Swapping side chains in a minibinder against a Planctomycetaceae STAS domain

The target is a STAS domain-containing protein from Planctomycetaceae.

Target sequence: MKTAQETFDVYQSGELCVIGFGDRDPLDISVPDCQDELNRLIEKTGGKALAVDMTGLKLIASGMLGLLASLNRDGVRVMLFNPSEDILEVLDITNLNQLISTHTVEV

Starting binder sequence: MSFEELAEKVVEKAKEIFKKFGVEPEVEVEYDEEEDELIFRFEADTIDYNIAFLILVNLSFEFEDYEIEASVSEDGKTFELIIKNPEEELQ

Computed backbone of the complex, before any changes:
């Protein structure tokens, strides 16, 4: 029986979990609910890494960045894919780009 | 690990993902000594962006010490992976 995720879509699960927000507006997502859902996913799968699809996202809530940082502190390797220039700037200003890797697929 | 061994592992992982989407690409591998780049080109009738995305994500996880770039051509028929400076990591 699959556990439903209300705040994100799961592209791939396992040692490497890959998620995205689909058509949702990340600024409208409850950070506490997302935290609970991510913790359940990682605990269920034994996930060691989390890849987040940031394609098309212009902004990210500060609480969401804090959640990603907390996962990294707990030993989960966090990777962001296709972050916008604005998101890259926030990662640089907060020095989170030293802990969270970023990646881009060009089209 | 040699360049050949690295290339074999990358091609194997990429083809595994292509196969899940029913795609069997032609593959060409090249090492550019001047730029120190290992270049992979996958050719097929249509390569969806989501296939390229999942390949990059899984390779970035498996080969975390390498800098990997990926692109899909405008016509959607060529997926290119570039491993930057692999010599630095294979020493």
């Amino acid at each position: 029986m699959k556990t439903a995720q209300e705040t994100f879509d799961v592209y791939q699960s396992g040692e490497l979990c890959v998620i995205g927000f689909g058509d949702r507006d990340p600024l409208d997502i409850s950070v506490p609910d997302c935290q609970d859902e991510l913790n359940r996913l990682i605990e269920k799968t034994g996930g060691k890494a989390l890849a987040v699809d940031m394609t098309g996202l212009k902004l990210i809530a500060s609480g969401m960045l804090g959640l990603l940082a907390s996962l990294n502190r707990d030993g989960v390797r966090v990777m962001l894919f296709n972050p916008s220039e604005d998101i890259l700037e926030v990662l640089d200003i907060t020095n989170l780009n030293q802990l969270i890797s970023t990646h881009t697929v060009e089209v | 690990m040699s360049f050949e061994e690295l290339a074999e592992k990358v091609v194997e992982k990429a083809k595994e993902i292509f196969k899940k989407f029913g795609v069997e690409p032609e593959v060409e591998v090249e090492y550019d000594e001047e730029e120190d780049e290992l270049i992979f080109r996958f050719e097929a009738d249509t390569i969806d962006y989501n296939i390229a995305f999942l390949i990059l994500v899984n390779l970035s996880f498996e080969f975390e010490d390498y800098e990997i770039e990926a692109s899909v051509s405008e016509d959607g028929k060529t997926f290119e992976l570039i491993i930057k400076n692999p010599e630095e990591e294979l020493q």

Every structure and binding outcome here comes from prediction, and none has been measured.

1. We begin with F to Q at position 61, in the binder's second helix. The ring of F61 rests against target E15, L16 and A49, and its backbone hydrogen-bonds to target R77. The swap is predicted to weaken affinity severely. The model can no longer place the binder with confidence, so there are no new contacts to read, but a flexible amide is plausibly a poor substitute for a broad, nonpolar ring.

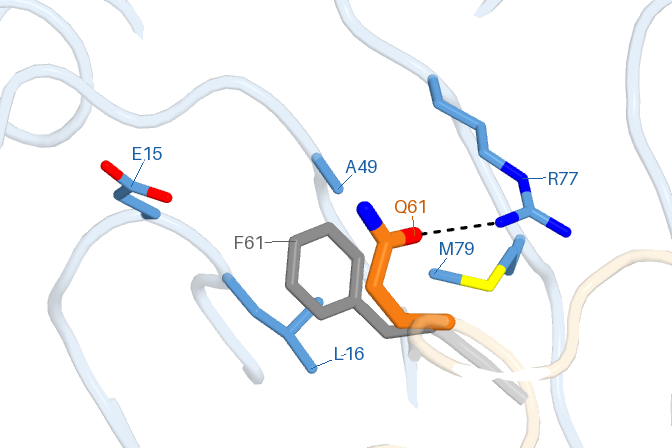
F to Q at binder position 61, with the old side chain in gray, the new one in orange, and target E15, L16, A49, R77 and M79 in blue. Each close-up shows one of several predicted models, with close polar atoms joined by dashes; only those that persist from model to model count as bonds in the text.

2. The swap here is E to Q at position 64, a binder loop residue that lies against target R77 and forms a salt bridge with it. As modeled, this appears to impair binding. Q64 still touches the arginine, with a neutral hydrogen bond replacing the charge pair. That exchange may contribute to the loss, though it does not establish that the position needs an acid.

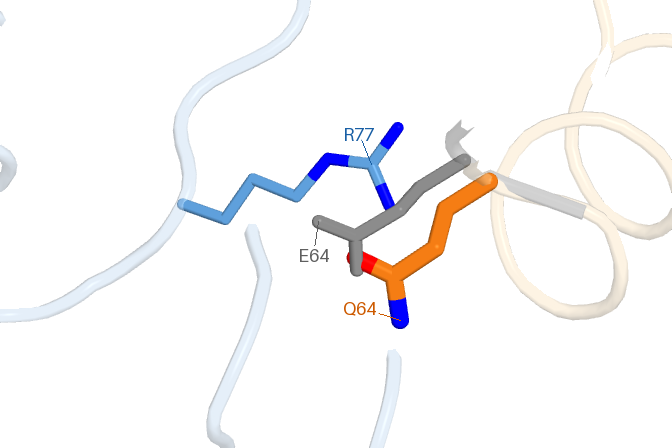
E to Q at binder position 64, beside target R77.

3. This design has F to D at position 61, replacing the ring that covers target E15, L16 and A49. The predicted effect on binding is unfavorable. D61 keeps the L16 contact and the backbone bond to target R77, and even adds a salt bridge to that arginine. However, it leaves E15 and A49, and binder S60 loses its own backbone bond to R77. The new charge pair apparently cannot pay for the missing ring.

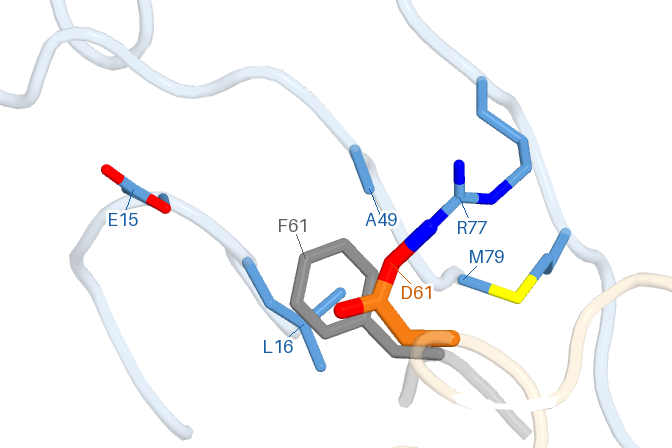
F to D at binder position 61, with target E15, L16, A49, R77 and M79.

4. Also in the second helix we have N to Y at position 58, where the asparagine hydrogen-bonds to target Q12. By the prediction, this probably makes little difference to binding. Y58 gives up that bond and leans on target L16. Binder L56 picks up target H103 and T104, and binder S60 reaches target F81, while binder V57 loses target V18. The gains and losses seem to cancel, and we keep the asparagine.

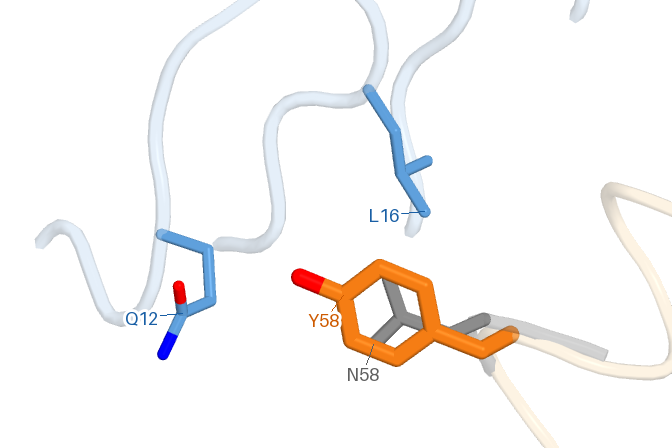
N to Y at binder position 58, near target Q12 and L16.

5. F to Y at position 61 adds a hydroxyl to the ring lying against target E15, L16 and A49. Computed affinity stays about level with the parent sequence. Y61 preserves those contacts and the backbone bond to target R77, and it adds a hydrogen bond to E15 and a contact with target M79, while binder V57 slips off L16. The ring seems to be what matters, with no net benefit from the hydroxyl. F61 stays.

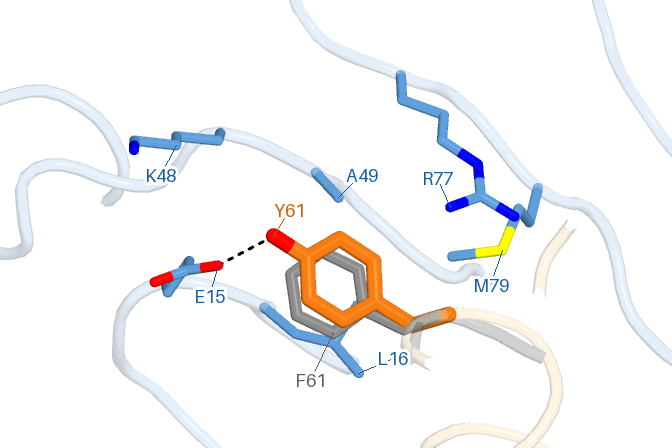
F to Y at binder position 61, among target E15, L16, K48, A49, R77 and M79.

6. In the binder's third strand, the swap is A to L at position 70. A70 pairs with target E106 through a backbone-to-backbone hydrogen bond. Predicted affinity weakens. L70 keeps that bond and touches target V105, but its neighbor, binder S71, loses contact with E106. The larger side chain may be shifting the way the strand lies against the target's C-terminal tail.

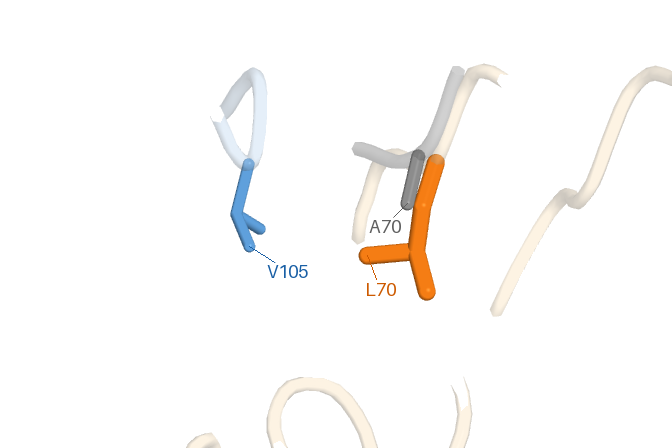
A to L at binder position 70, next to target V105.

7. Further along that strand comes V to L at position 72, another residue whose backbone hydrogen-bonds to the backbone of target E106. In the model, this appears to enhance binding. L72 makes the same bond and nothing new, so the contacts do not explain the gain. This design becomes the parent sequence.

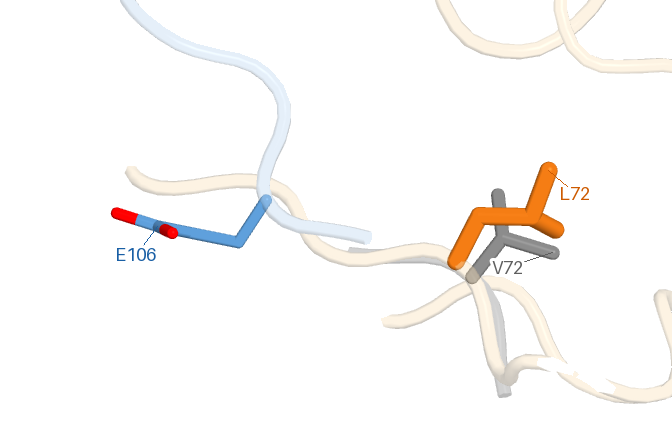
V to L at binder position 72, alongside target E106.

8. With F to E at position 61, an acid replaces the ring that meets target E15, L16 and A49. The computed effect is strongly unfavorable. E61 touches only target L16 and M79, and the backbone bonds from binder positions 60 and 61 to target R77 both disappear. Binder Y49 loses target V105, and binder L54 takes over target V18 from binder V57. A carboxylate likely sits poorly on this largely nonpolar patch, with the target's acidic E15 close by.

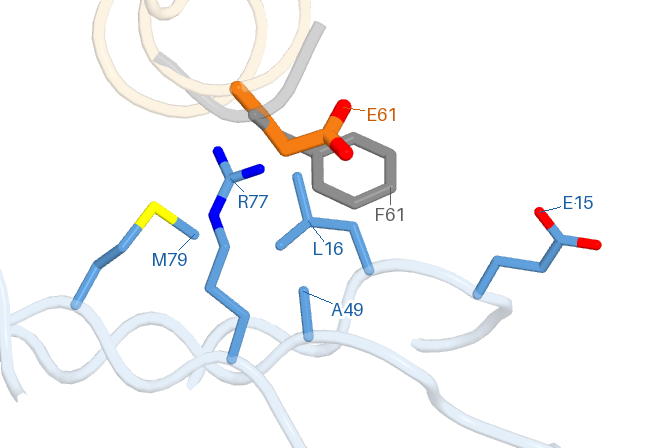
F to E at binder position 61, with target E15, L16, A49, R77 and M79.

9. This design combines D to E at position 45 with F to L at position 53. Binder D45 is in a loop and makes no lasting contact with the target, whereas binder F53, in the second helix, lies against target Y11, D53 and F81. The model suggests that the pair probably improves binding. E45 likewise stays clear, and L53 keeps target D53 and F81 while letting go of Y11. A smaller hydrophobic residue may let the helix settle more comfortably, but neither swap is tested alone, so neither can take the credit. Both enter the parent sequence.

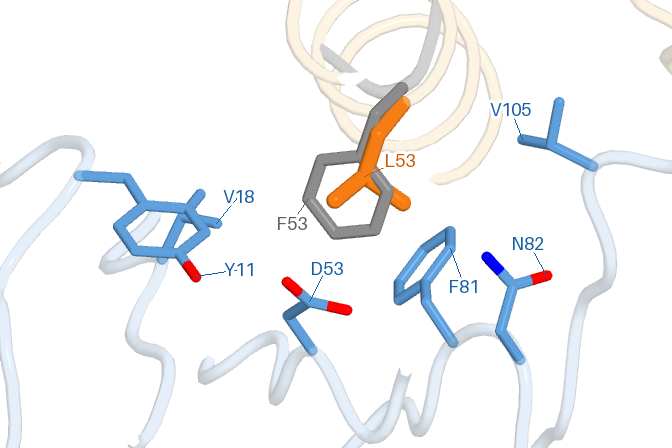
F to L at binder position 53, with target Y11, V18, D53, F81, N82 and V105.

10. Two neighbors in the helix change together, L to F at position 56 and V to F at position 57. Binder L56 touches target F81 and V105, and binder V57 now touches target L16, V18, A51 and F81. Predicted affinity falls far below that of the parent sequence, and no reliable bound arrangement emerges. Two added rings may be more than will fit against the target's strands, although we cannot apportion the damage between them.

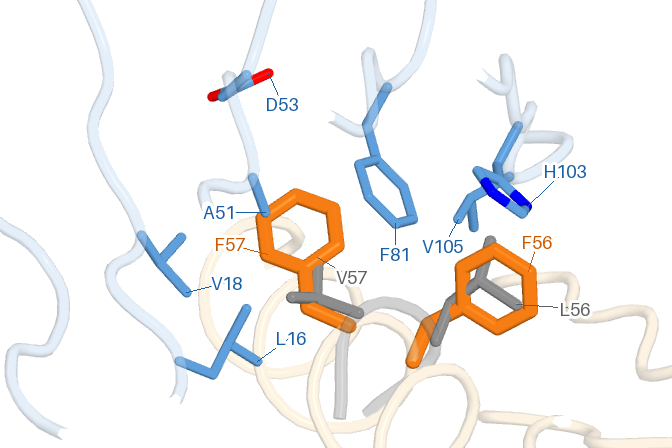
L to F at binder position 56 and V to F at 57, with target L16, V18, A51, D53, F81, H103 and V105.

11. A to G at position 70 removes the methyl group from a residue that, in this parent sequence, touches target V105 as well as bonding to the backbone of target E106. The swap is predicted to weaken affinity. G70 retains the backbone bond but loses V105, and binder S71 comes away from E106, just as it does with leucine here. Alanine may be the size that seats this strand well, and glycine's flexibility could be an added cost.

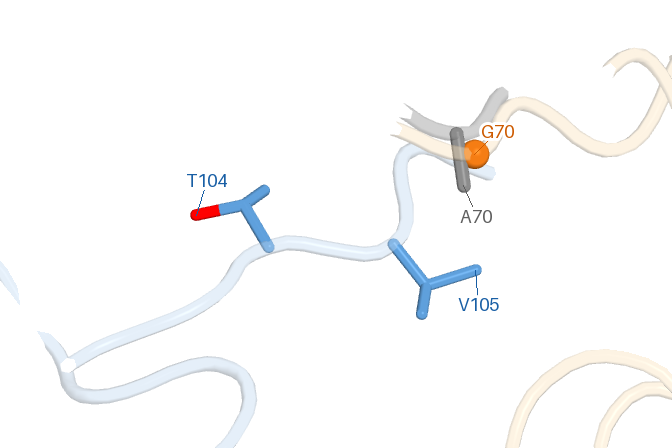
A to G at binder position 70, near target T104 and V105.

12. Here N to Y at position 58 is paired with S to L at position 60. Binder N58 hydrogen-bonds to target Q12, and the backbone of binder S60 bonds to target R77. As modeled, the combination appears to impair binding badly. Both bonds survive, while Y58 lies against target Q12 and L16, and L60 against target F81 and H103. Yet binder V57 loses target V18, and binder F61 loses its backbone bond to R77. The added bulk may displace the helix. Y58 alone is about neutral in an earlier parent sequence, which casts suspicion on L60 or the combination without settling the matter.

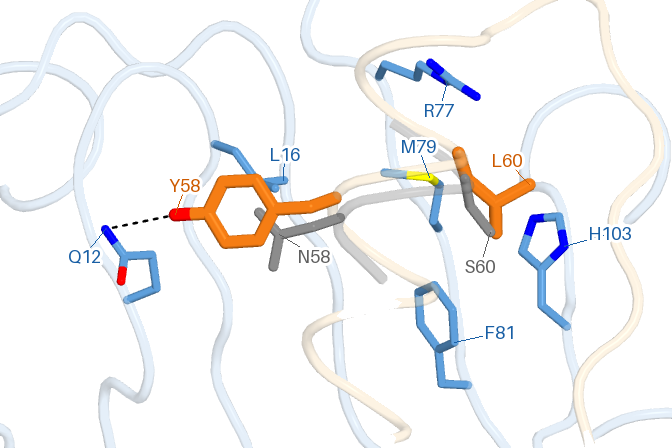
N to Y at binder position 58 and S to L at 60, with target Q12, L16, R77, M79, F81 and H103.

13. Next is L to Y at position 53, where the binder's leucine contacts target D53 and F81. The effect on predicted binding is strongly unfavorable. Y53 keeps both and adds target V18, and binder L56 gains target H103 and T104. Meanwhile binder Y49 loses a hydrogen bond to target T55, and binder V57 loses target A51. Since phenylalanine is accommodated here in the starting design, the hydroxyl's extra reach and polarity may matter as well as the size of the ring.

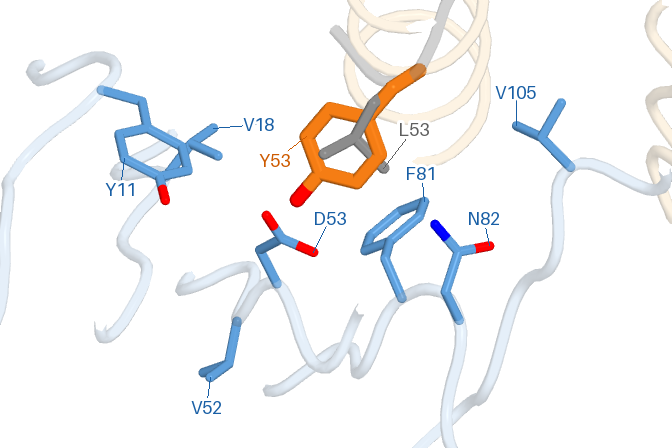
L to Y at binder position 53, with target Y11, V18, V52, D53, F81, N82 and V105.

14. F to M at position 61 puts a flexible nonpolar chain in place of the ring against target E15, L16 and A49. Going by the prediction, this probably impairs binding a great deal. M61 holds on to L16, A49 and the backbone bond to target R77, but it misses E15, and binder E64 no longer lies against R77. Hydrophobicity alone is apparently insufficient, since only the flat aromatic rings hold up at this position.

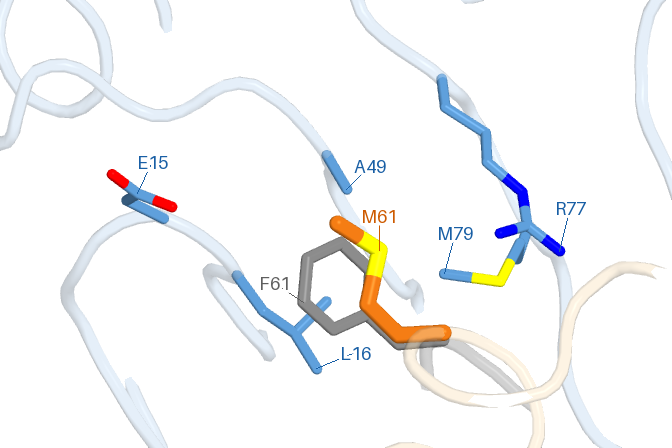
F to M at binder position 61, with target E15, L16, A49, R77 and M79.

15. This design carries L to V at position 54, a helix residue that now rests on target V18. Computed affinity drops far below that of the parent sequence. V54 no longer reaches V18 and only grazes target Q12, and binder E64 loses its close fit against target R77. Leucine's length probably matters here, and valine's branching near the backbone is also less suited to a helix.

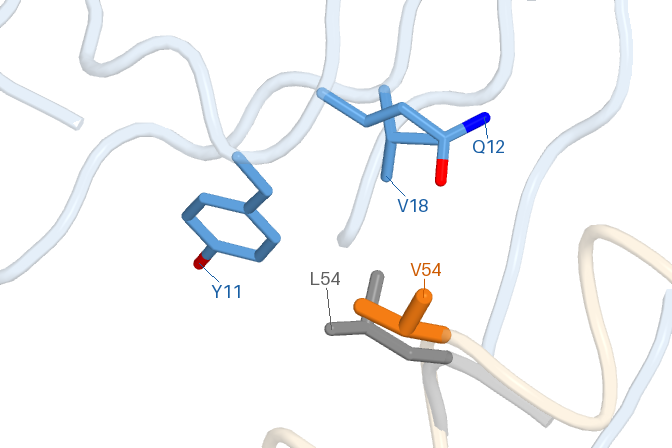
L to V at binder position 54, near target Y11, Q12 and V18.

16. The swap is A to F at position 52, where the binder's helix only brushes target V105. It is predicted to weaken affinity sharply. F52 does make contact with target V105 and V107, but binder A70 loses its hold on V105. The ring may be intruding on the space where the target's tail lies against the binder's third strand.

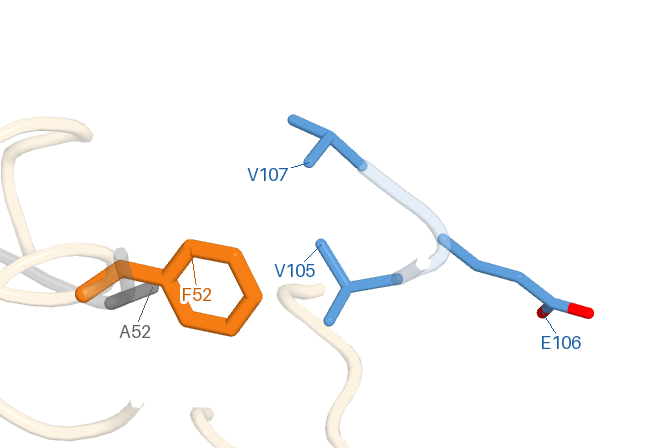
A to F at binder position 52, beside target V105, E106 and V107.

17. V to A at position 57 trims a helix residue that touches target L16, V18, A51 and F81. In the model, this appears to enhance binding. A57 keeps only F81, but binder N58 now reaches target L16 and binder S60 gains a hydrogen bond to target H103. The likely explanation is that a smaller, helix-friendly residue lets its neighbors seat better. This design becomes the parent sequence.

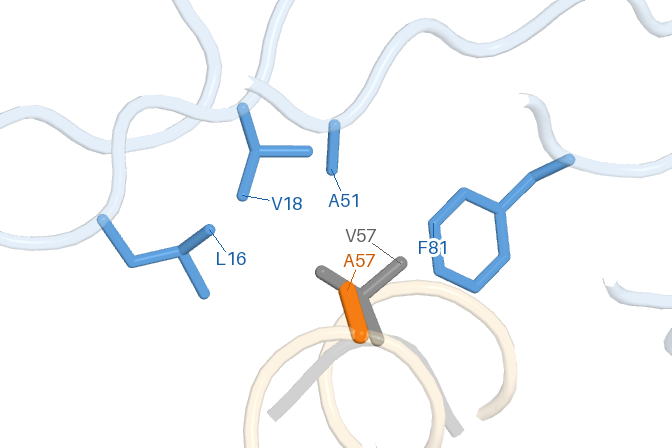
V to A at binder position 57, facing target L16, V18, A51 and F81.

18. In the third strand we have S to K at position 71, where the serine lies against target E106. The predicted effect on binding is roughly neutral. K71 touches the same glutamate without forming a salt bridge, so the opposite charge seems to bring no advantage. The serine stays.

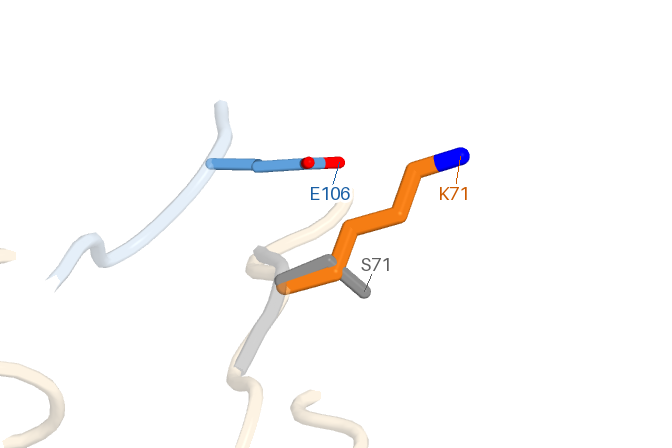
S to K at binder position 71, next to target E106.

19. E to P at position 64 replaces the loop glutamate that lies against target R77 and pairs with its charge. By the prediction, this probably makes little difference to binding. P64 has only a glancing contact with the arginine, so the salt bridge is dispensable in this design. Proline might compensate by stiffening the loop, as glutamine would not, but those two swaps are made in different parent sequences. E64 stays.

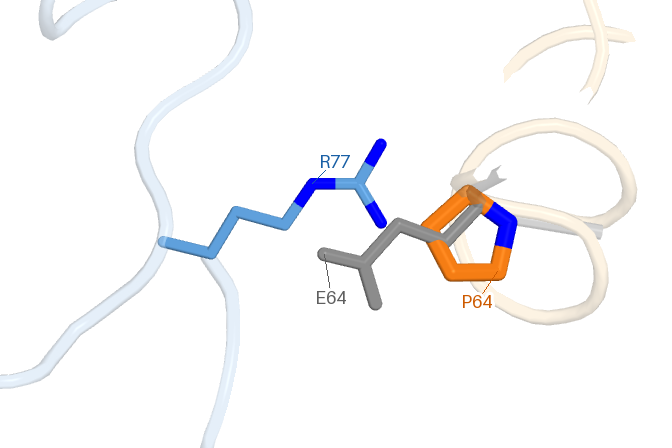
E to P at binder position 64, beside target R77.

The best design overall is number 17, which carries V to L at position 72, D to E at 45, F to L at 53 and V to A at 57. It is predicted to bind far better than the starting binder, and its interface is modeled with confidence.

Final binder sequence: MSFEELAEKVVEKAKEIFKKFGVEPEVEVEYDEEEDELIFRFEAETIDYNIALLILANLSFEFEDYEIEASLSEDGKTFELIIKNPEEELQ

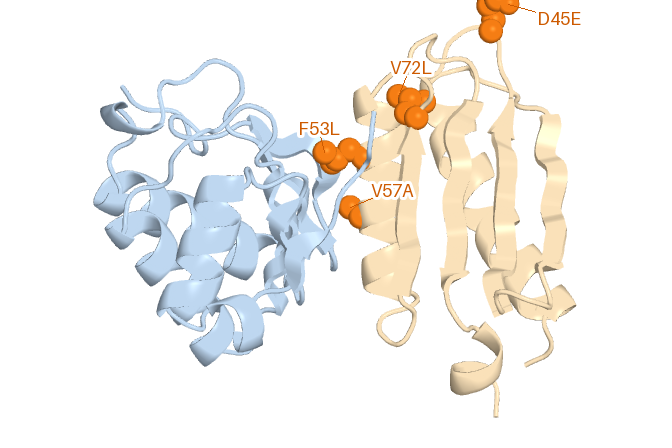
The whole final complex, with the target in pale blue, the binder in pale orange, and side chains that differ from the start as orange spheres.

For this target, the predictions favor a helix that fits closely against the strands bearing Y11, L16, V18 and F81. Binder position 61 wants an aromatic ring, F or Y, over target E15, L16 and A49. The helix does best with alanine at 57 against target F81, and with leucine at 54 to reach target V18. Leucine also serves at 53, where it finally touches target Y11 and D53, although it arrives together with E45. Binder L56 bridges target F81 and V105.

Polar contacts surround these. Binder Y49, never varied, hydrogen-bonds to target T55 and N82, binder N58 to target Q12, and binder S60 to target H103. Target R77 takes backbone bonds from binder positions 60 and 61 and a salt bridge from E64, where proline is tolerated but glutamine is disfavored. The binder's third strand holds the target's tail through backbone bonds from positions 70 and 72 to E106, with alanine preferred at 70, leucine over valine at 72, and either serine or lysine at 71.

The predictions argue against Q, D, E or M at binder position 61, valine at 54, and glycine or leucine at 70. They also disfavor phenylalanine at 52, tyrosine at 53, and the bulky pairs tried at 56 with 57 and at 58 with 60. Several of those swaps add contacts of their own while costing their neighbors theirs, so the side chains to favor are those that let the whole helix and strand stay seated.